# Editing a nanobody against a muconolactone isomerase domain

The target was a muconolactone isomerase domain-containing protein from a Rhodospirillaceae bacterium.

Target sequence: MIYMIEAKIDYNLIDQEALPAILEAEWKISDELHASGRMLGIWRKANAKGVVAIWNMPDHDAVSDQIRAMPLYPYFSEVAVTPLVAHPRFPQYCEPPQDAD

Starting nanobody sequence: QVQLVESGGGLVQPGGSLRLSCAASGITSDLQFMGWYRQAPGKQRELVARSDNYGDTKYADSVKGRFTISRDNDKSTVYLQMNSLKPEDTAVYYCNIFALLYYSPDYVFSWGQGTQVTVSS

Modelled complex:
Amino acid sequence: MIYMIEAKIDYNLIDQEALPAILEAEWKISDELHASGRMLGIWRKANAKGVVAIWNMPDHDAVSDQIRAMPLYPYFSEVAVTPLVAHPRFPQYCEPPQDAD
Amino acid sequence: QVQLVESGGGLVQPGGSLRLSCAASGITSDLQFMGWYRQAPGKQRELVARSDNYGDTKYADSVKGRFTISRDNDKSTVYLQMNSLKPEDTAVYYCNIFALLYYSPDYVFSWGQGTQVTVSS
Repeated sequence: MIYMIEAKIDYNLIDQEALPAILEAEWKISDELHASGRMLGIWRKANAKGVVAIWNMPDHDAVSDQIRAMPLYPYFSEVAVTPLVAHPRFPQYCEPPQDAD
Repeated sequence: QVQLVESGGGLVQPGGSLRLSCAASGITSDLQFMGWYRQAPGKQRELVARSDNYGDTKYADSVKGRFTISRDNDKSTVYLQMNSLKPEDTAVYYCNIFALLYYSPDYVFSWGQGTQVTVSS
């Protein structure tokens, strides 16, 4: 199932000295999510104070568990989870590109 | 590696004022926090004040109303105006930068060499 994850990060809750370690742990988990097909894309918001990600998870409990496991979770000021379905007119735009071989 | 140029420390009497500055050169970034930490002998380093390039600020409770951070985004420079100085403000003040780079997956994290602030009667 596809979910849009929107998170706002309140960097004022984070000690600046702790930021490198927290972000490195966050990015490692994001790499693992991508490698396993559980994250299809992630974008940084233009003000850098949040992200929008597209996750592929089995259910909303898996989404909730993964959000709570993120190193940045204590510092999210807003989190929105929106379940998505493929657009019925453009389902081909909702799939990852496949190799054309 | 980013270089931070600090200035403005020194010795003052209680109730006096000092102004610190810190400049970072050559950084293009999406999000940039700059500010000061301080460390007194035998104590842990603590945040004093920071500003980001979007106008958000944070202060330690012990300095609110006495210290004001300001920022010149065009020069990647921050200024700390320290008023009504107290003996407990005596510490080495370290400039710090954290930056998320727009065109690199890496981040910048760097400390200045520190500047001594001494408030003595």

The target site comprised helical residues from Tyr11 to Trp27, Arg44 on a strand, and loop residues including Asn47, Ala48 and Lys49. Numbering is sequential along each chain, rather than following an antibody scheme, and every edit was in the nanobody. All structures and outcomes were computed, not measured.

## Candidate 1: D52M and N96D

Asp52 in CDR2 formed a salt bridge with target Lys49, and Asn96 in CDR3 hydrogen-bonded to target Gln16. Predicted binding was far weaker, with no reliable pose. Methionine cannot pair charges, and Asp96 may have been repelled by the target's nearby acidic residues.

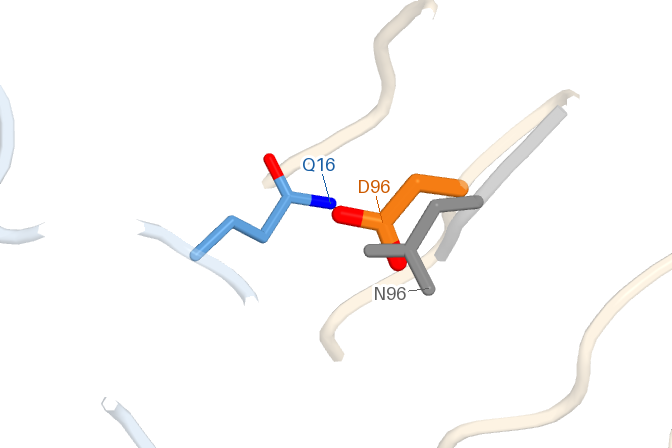
N96D with target Gln16, overlaid on the earlier pose (old side chain gray, new orange, target blue). Only one of the repeated predictions is pictured each time, with dashes for its possible hydrogen bonds; a bond that most other predictions lack is treated as absent in the text.

## Candidate 2: D30S, Y54F, F98H and L100S

Asp30 in CDR1 paired with target Arg44, and Tyr54 in CDR2 lay against target Asn47 and Lys49. In CDR3, Phe98 covered target Gln16, Leu19, Pro20 and Leu23, while Leu100 met target Trp27 and Arg44. The predicted loss was large and the placement uncertain. Removing a charge pair and nonpolar surface together was a plausible cause.

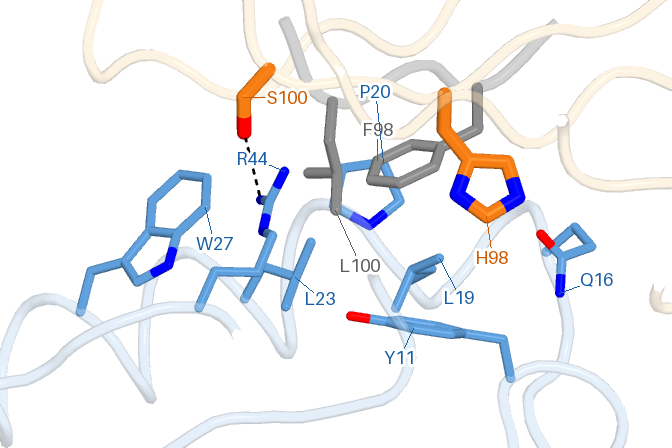
F98H and L100S with target Leu19, Leu23, Trp27 and Arg44.

## Candidate 3: L100Q and Y102R

Leu100 rested against target Trp27 and Arg44; its CDR3 neighbor Tyr102 had no persistent contact. The pair was computed to be favorable and became the running best. Gln100 hydrogen-bonded to target Arg44, Tyr54 reached target Ala48, and Arg102 remained unengaged. The hydrogen bond may have helped, as may added positive charge facing an acidic target.

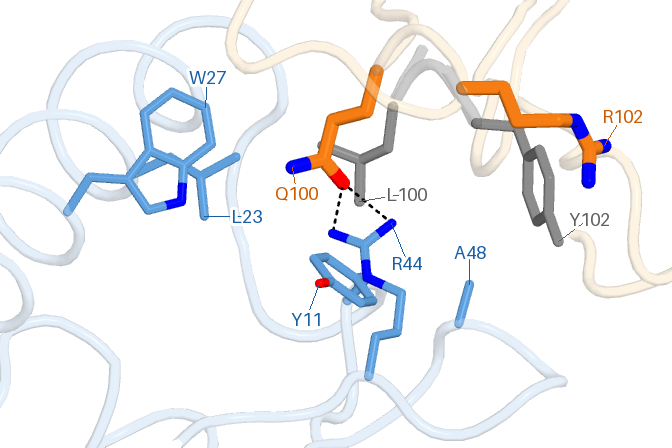
L100Q and Y102R with target Trp27, Arg44 and Ala48.

## Candidate 4: S29D and F33L

In CDR1, Ser29 lay clear of the target, while Phe33 touched target Tyr11 and Leu19. These edits were expected to reduce affinity and were dropped. Leu33 met target Tyr11 and Gln16, but the nanobody shifted, separating Leu31 from target Tyr11 and Ala48 and breaking Asp52's salt bridge. Either edit could have been responsible.

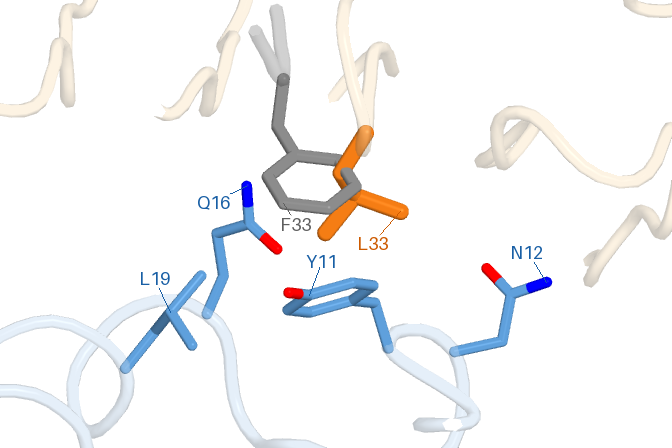
F33L with target Tyr11, Gln16 and Leu19.

## Candidate 5: R50A, K58R, F98R and P105V

In CDR2, Arg50 hydrogen-bonded to the target backbone at Tyr11 and Ile14 and also to Asn12 and Gln16; Lys58 bonded to the target's Asn12 backbone. Phe98 covered the target's Leu19 patch, and Pro105 in CDR3 grazed target Trp27. A large predicted loss followed, without a dependable pose. Alanine cannot replace arginine's hydrogen bonds, and a charge at 98 probably suited the nonpolar patch poorly.

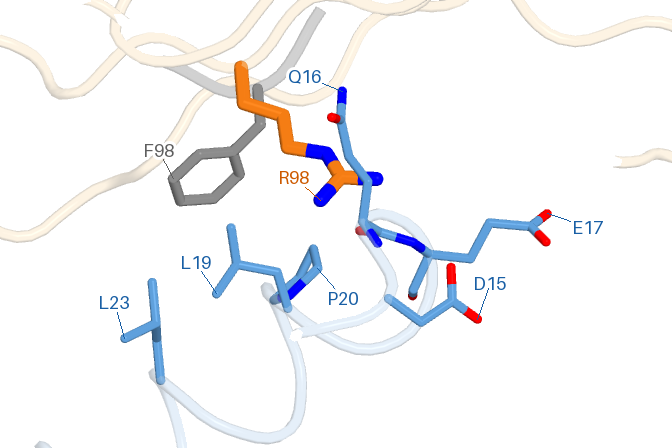
F98R overlaid on the earlier pose, with target Leu19, Pro20 and Leu23.

## Candidate 6: R50T and Y54V

Arg50 reached the target backbone, and Tyr54 spanned target Asn47, Ala48 and Lys49. The shorter replacements were computed to be strongly unfavorable. Thr50 bonded only to target Asn12, Val54 touched only target Lys49, and the nanobody moved, losing contacts at Asp30 and Leu31. Both positions may have needed reach.

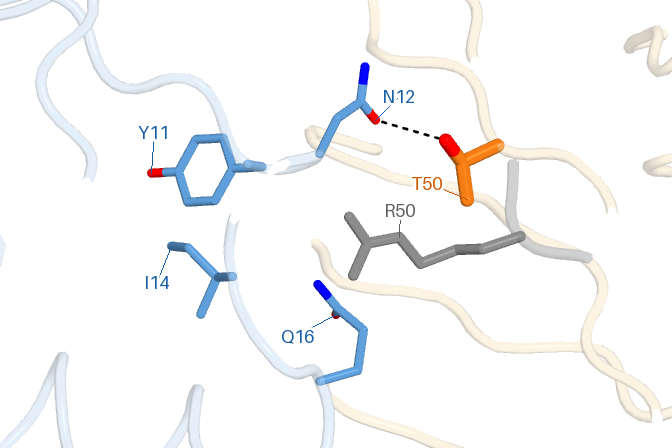
R50T with target Tyr11, Asn12, Ile14 and Gln16.

## Candidate 7: L31Y, R50I, P105V and Y107A

Leu31 in CDR1 touched target Tyr11 and Ala48, Arg50 held the target backbone, and Pro105 brushed target Trp27. Tyr107 in CDR3 lay along target Pro20, Glu24 and Trp27, hydrogen-bonding to the glutamate. Predicted binding was much weaker, and no trustworthy complex emerged. Stripping polar bonds at 50 and an aromatic ring at 107 probably contributed.

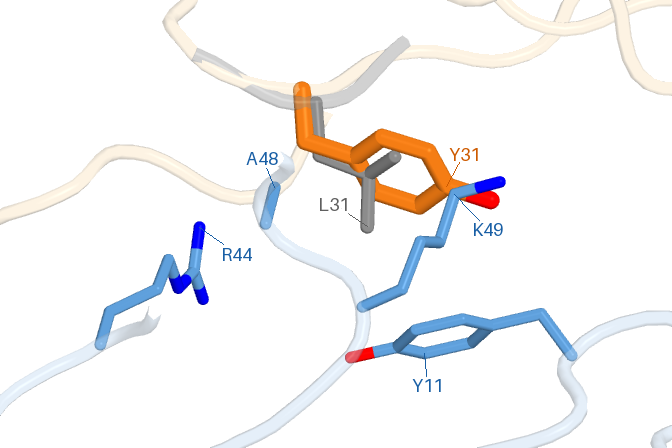
L31Y overlaid on the earlier pose, with target Tyr11 and Ala48.

## Candidate 8: L31D, Y54R, N96R and F109K

Leu31 met target Tyr11 and Ala48, Tyr54 covered the target's Lys49 loop, and Asn96 bonded to target Gln16. Phe109 in CDR3 lay against target Gln16, Glu17 and Pro20. The set was expected to reduce affinity greatly, and its pose was unresolved. Charging these neutral contacts probably made them costly to bury.

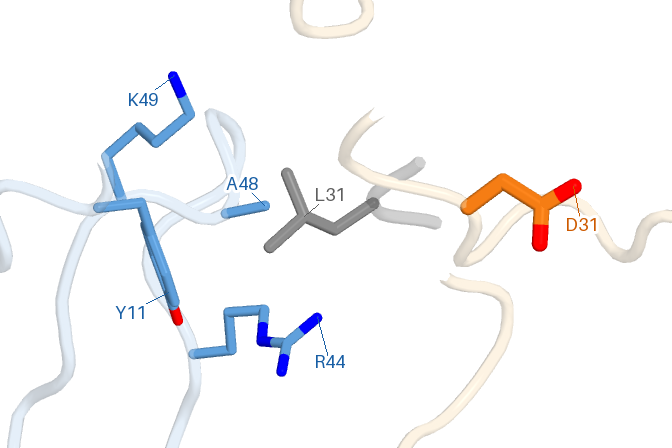
L31D overlaid on the earlier pose, with target Tyr11, Ala48 and Lys49.

## Candidate 9: L31F and Q100L

Leu31 contacted target Tyr11 and Ala48, and Gln100 hydrogen-bonded to target Arg44. The result was a predicted loss. Phe31 added target Lys49, Leu100 leaned on target Arg44, and Leu101 bonded to that arginine through its backbone. However, Phe98 left target Pro20 and Tyr54 left target Ala48. The contacts did not clearly explain the outcome.

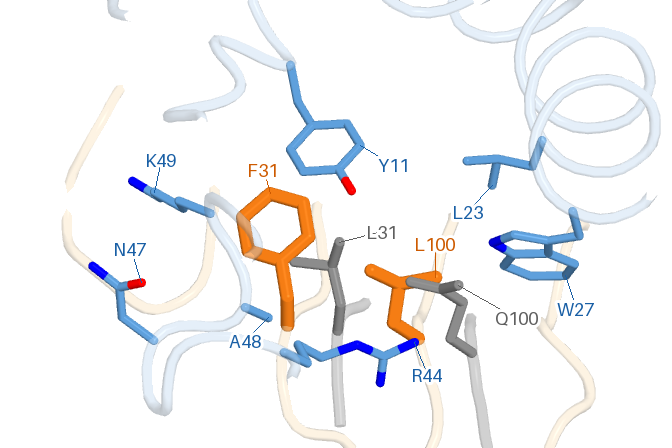
L31F and Q100L with target Tyr11, Arg44, Ala48 and Lys49.

## Candidate 10: S29D

Ser29 made no lasting target contact. Alone, this edit was computed to be unfavorable. Asp29 made none either, so contacts offered no explanation; charge repulsion or altered loop shape was possible. It may also have accounted for some of candidate 4's loss.

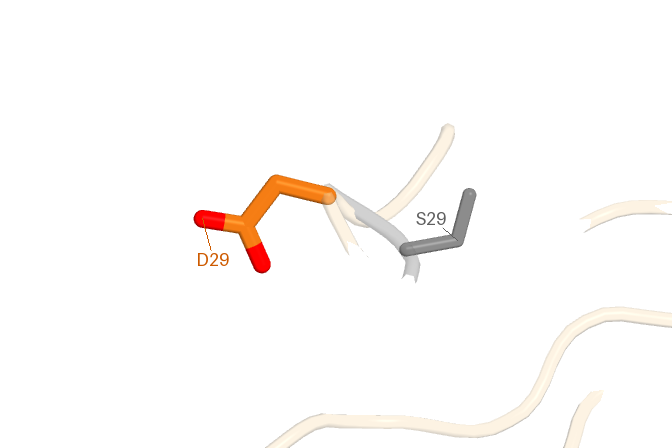
S29D, with no target residue close enough to draw.

## Candidate 11: Q32S, F33L, Q100L and V108I

Gln32 in CDR1 and Val108 in CDR3 had no regular target partners. Phe33 touched target Tyr11 and Leu19, and Gln100 bonded to target Arg44. Predicted binding was stronger, making this the running best. Leu33 kept target Tyr11, Leu100 met target Arg44 and Ala48, and Leu101's backbone bonded to that arginine. Ser32 and Ile108 stayed unengaged. F33L and Q100L had each appeared in a losing candidate, so their effects probably depended on the accompanying edits.

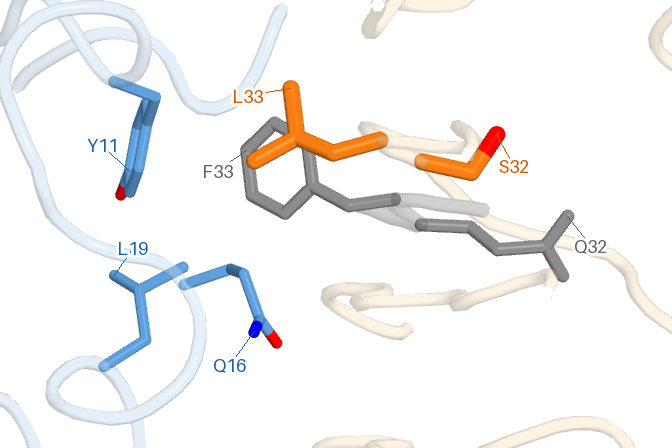
F33L and Q32S with target Tyr11, Gln16 and Leu19.

## Candidate 12: L100M and F109I

Leu100 touched target Arg44 and Ala48; Phe109 covered target Gln16, Glu17 and Pro20. Together the edits gave a large predicted loss. Met100 additionally reached target Tyr11, but Ile109 retained only target Pro20, and Lys58 lost its bond to the target backbone. Reduced helix coverage may have outweighed methionine's reach.

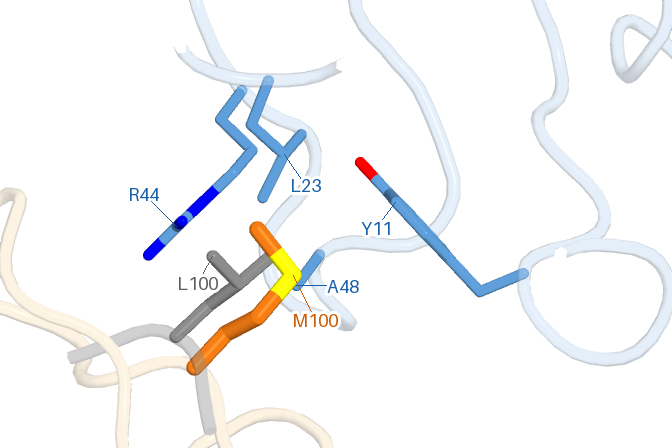
L100M with target Tyr11, Arg44 and Ala48.

## Candidate 13: D30E and L100I

Asp30 by now only skimmed target Ala46, Asn47 and Ala48, while Leu100 met target Arg44 and Ala48. Predicted binding was weaker. Glu30 brushed target Arg44 without forming a salt bridge, and Ile100 added target Tyr11. The added contacts did not explain the loss.

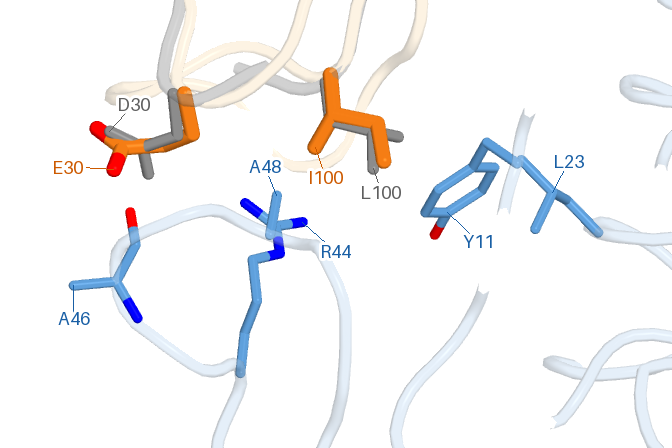
L100I and D30E with target Tyr11, Arg44, Ala46 and Ala48.

## Candidate 14: L101S

Leu101 in CDR3 engaged target Arg44 through a backbone hydrogen bond. Serine was expected to enhance affinity, and this became the running best. Ser101 only grazed the arginine, but Tyr107 gained packing against target Leu23 and Glu24, and Arg50 bonded to the target's Asn12 backbone. The smaller residue may have let the loop settle more closely.

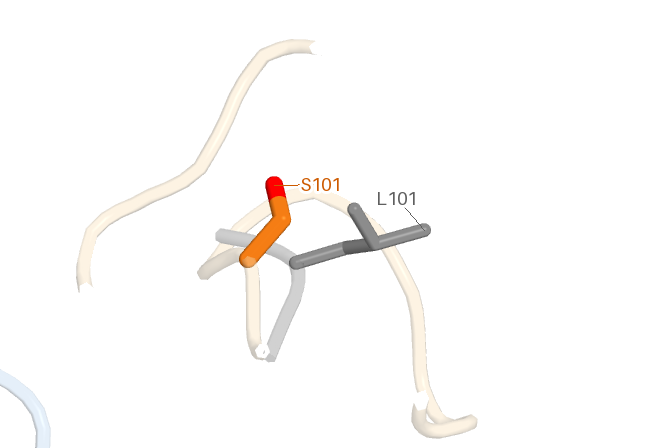
L101S, with no target residue near enough to show.

## Candidate 15: N96R

Asn96 hydrogen-bonded to target Gln16. Its replacement was computed to be highly unfavorable. Arg96 formed a salt bridge with target Glu17, but Leu31 left target Ala48, Leu33 lost its backbone bond to target Gln16, and Arg50 released the target's Tyr11 backbone. The long side chain probably disturbed the surrounding fit.

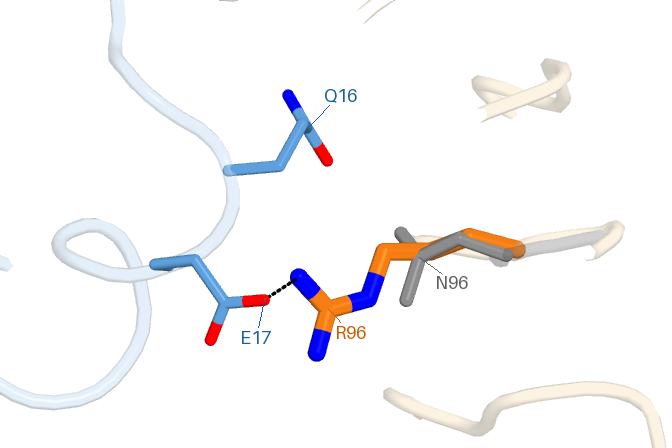
N96R with target Gln16 and Glu17.

## Candidate 16: P105D and F109T

Pro105 lightly touched target Trp27, and Phe109 covered target Gln16, Glu17 and Pro20. The pair was expected to reduce affinity and was not kept. Asp105 remained marginal, while Thr109 had no consistent contact. Losing the ring was the likelier cause, though it was not tested alone.

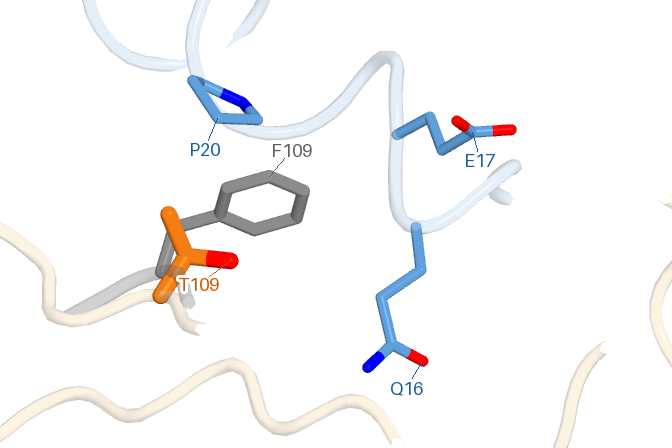
F109T with target Gln16, Glu17 and Pro20.

## The overall best design

Candidate 14 was the best overall, with a confidently modelled interface and far stronger predicted binding than the start. It carried Q32S, F33L, L101S, Y102R and V108I; position 100 had returned to leucine.

Final sequence: QVQLVESGGGLVQPGGSLRLSCAASGITSDLSLMGWYRQAPGKQRELVARSDNYGDTKYADSVKGRFTISRDNDKSTVYLQMNSLKPEDTAVYYCNIFALSRYSPDYIFSWGQGTQVTVSS

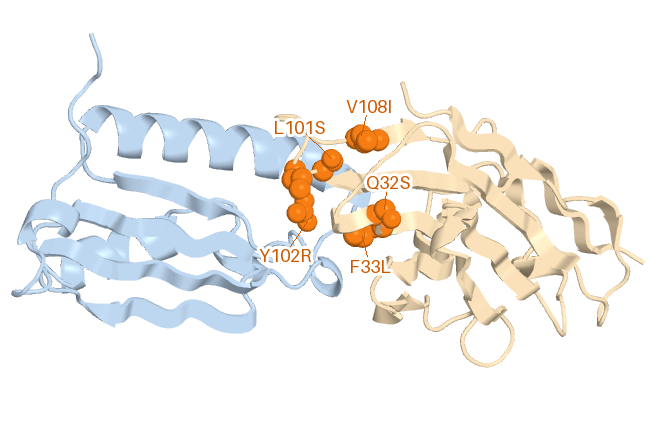
The final complex, with the target pale blue, the nanobody pale orange and changed side chains as orange spheres.

## What the target wants from a binder

The predictions favored aromatic side chains at nanobody positions 98, 107 and 109 along the target surface from Gln16 to Trp27. Leucines at 31 and 33 suited target Tyr11, and Leu100 suited target Arg44 and Ala48. Among polar contacts, they favored Arg50 and Lys58 donating hydrogen bonds to the target backbone, and a compact, neutral Asn96 at target Gln16. Asp52, Asp56 and Tyr54 met target Lys49 with opposite charge and a flat ring. Many of these preferences rested on combined edits or retained contacts.

Single edits supported serine over leucine at 101 and argued against aspartate at 29 and arginine at 96. More tentatively, the predictions discouraged shortening Arg50, removing the aromatic rings, or placing charges on nonpolar patches.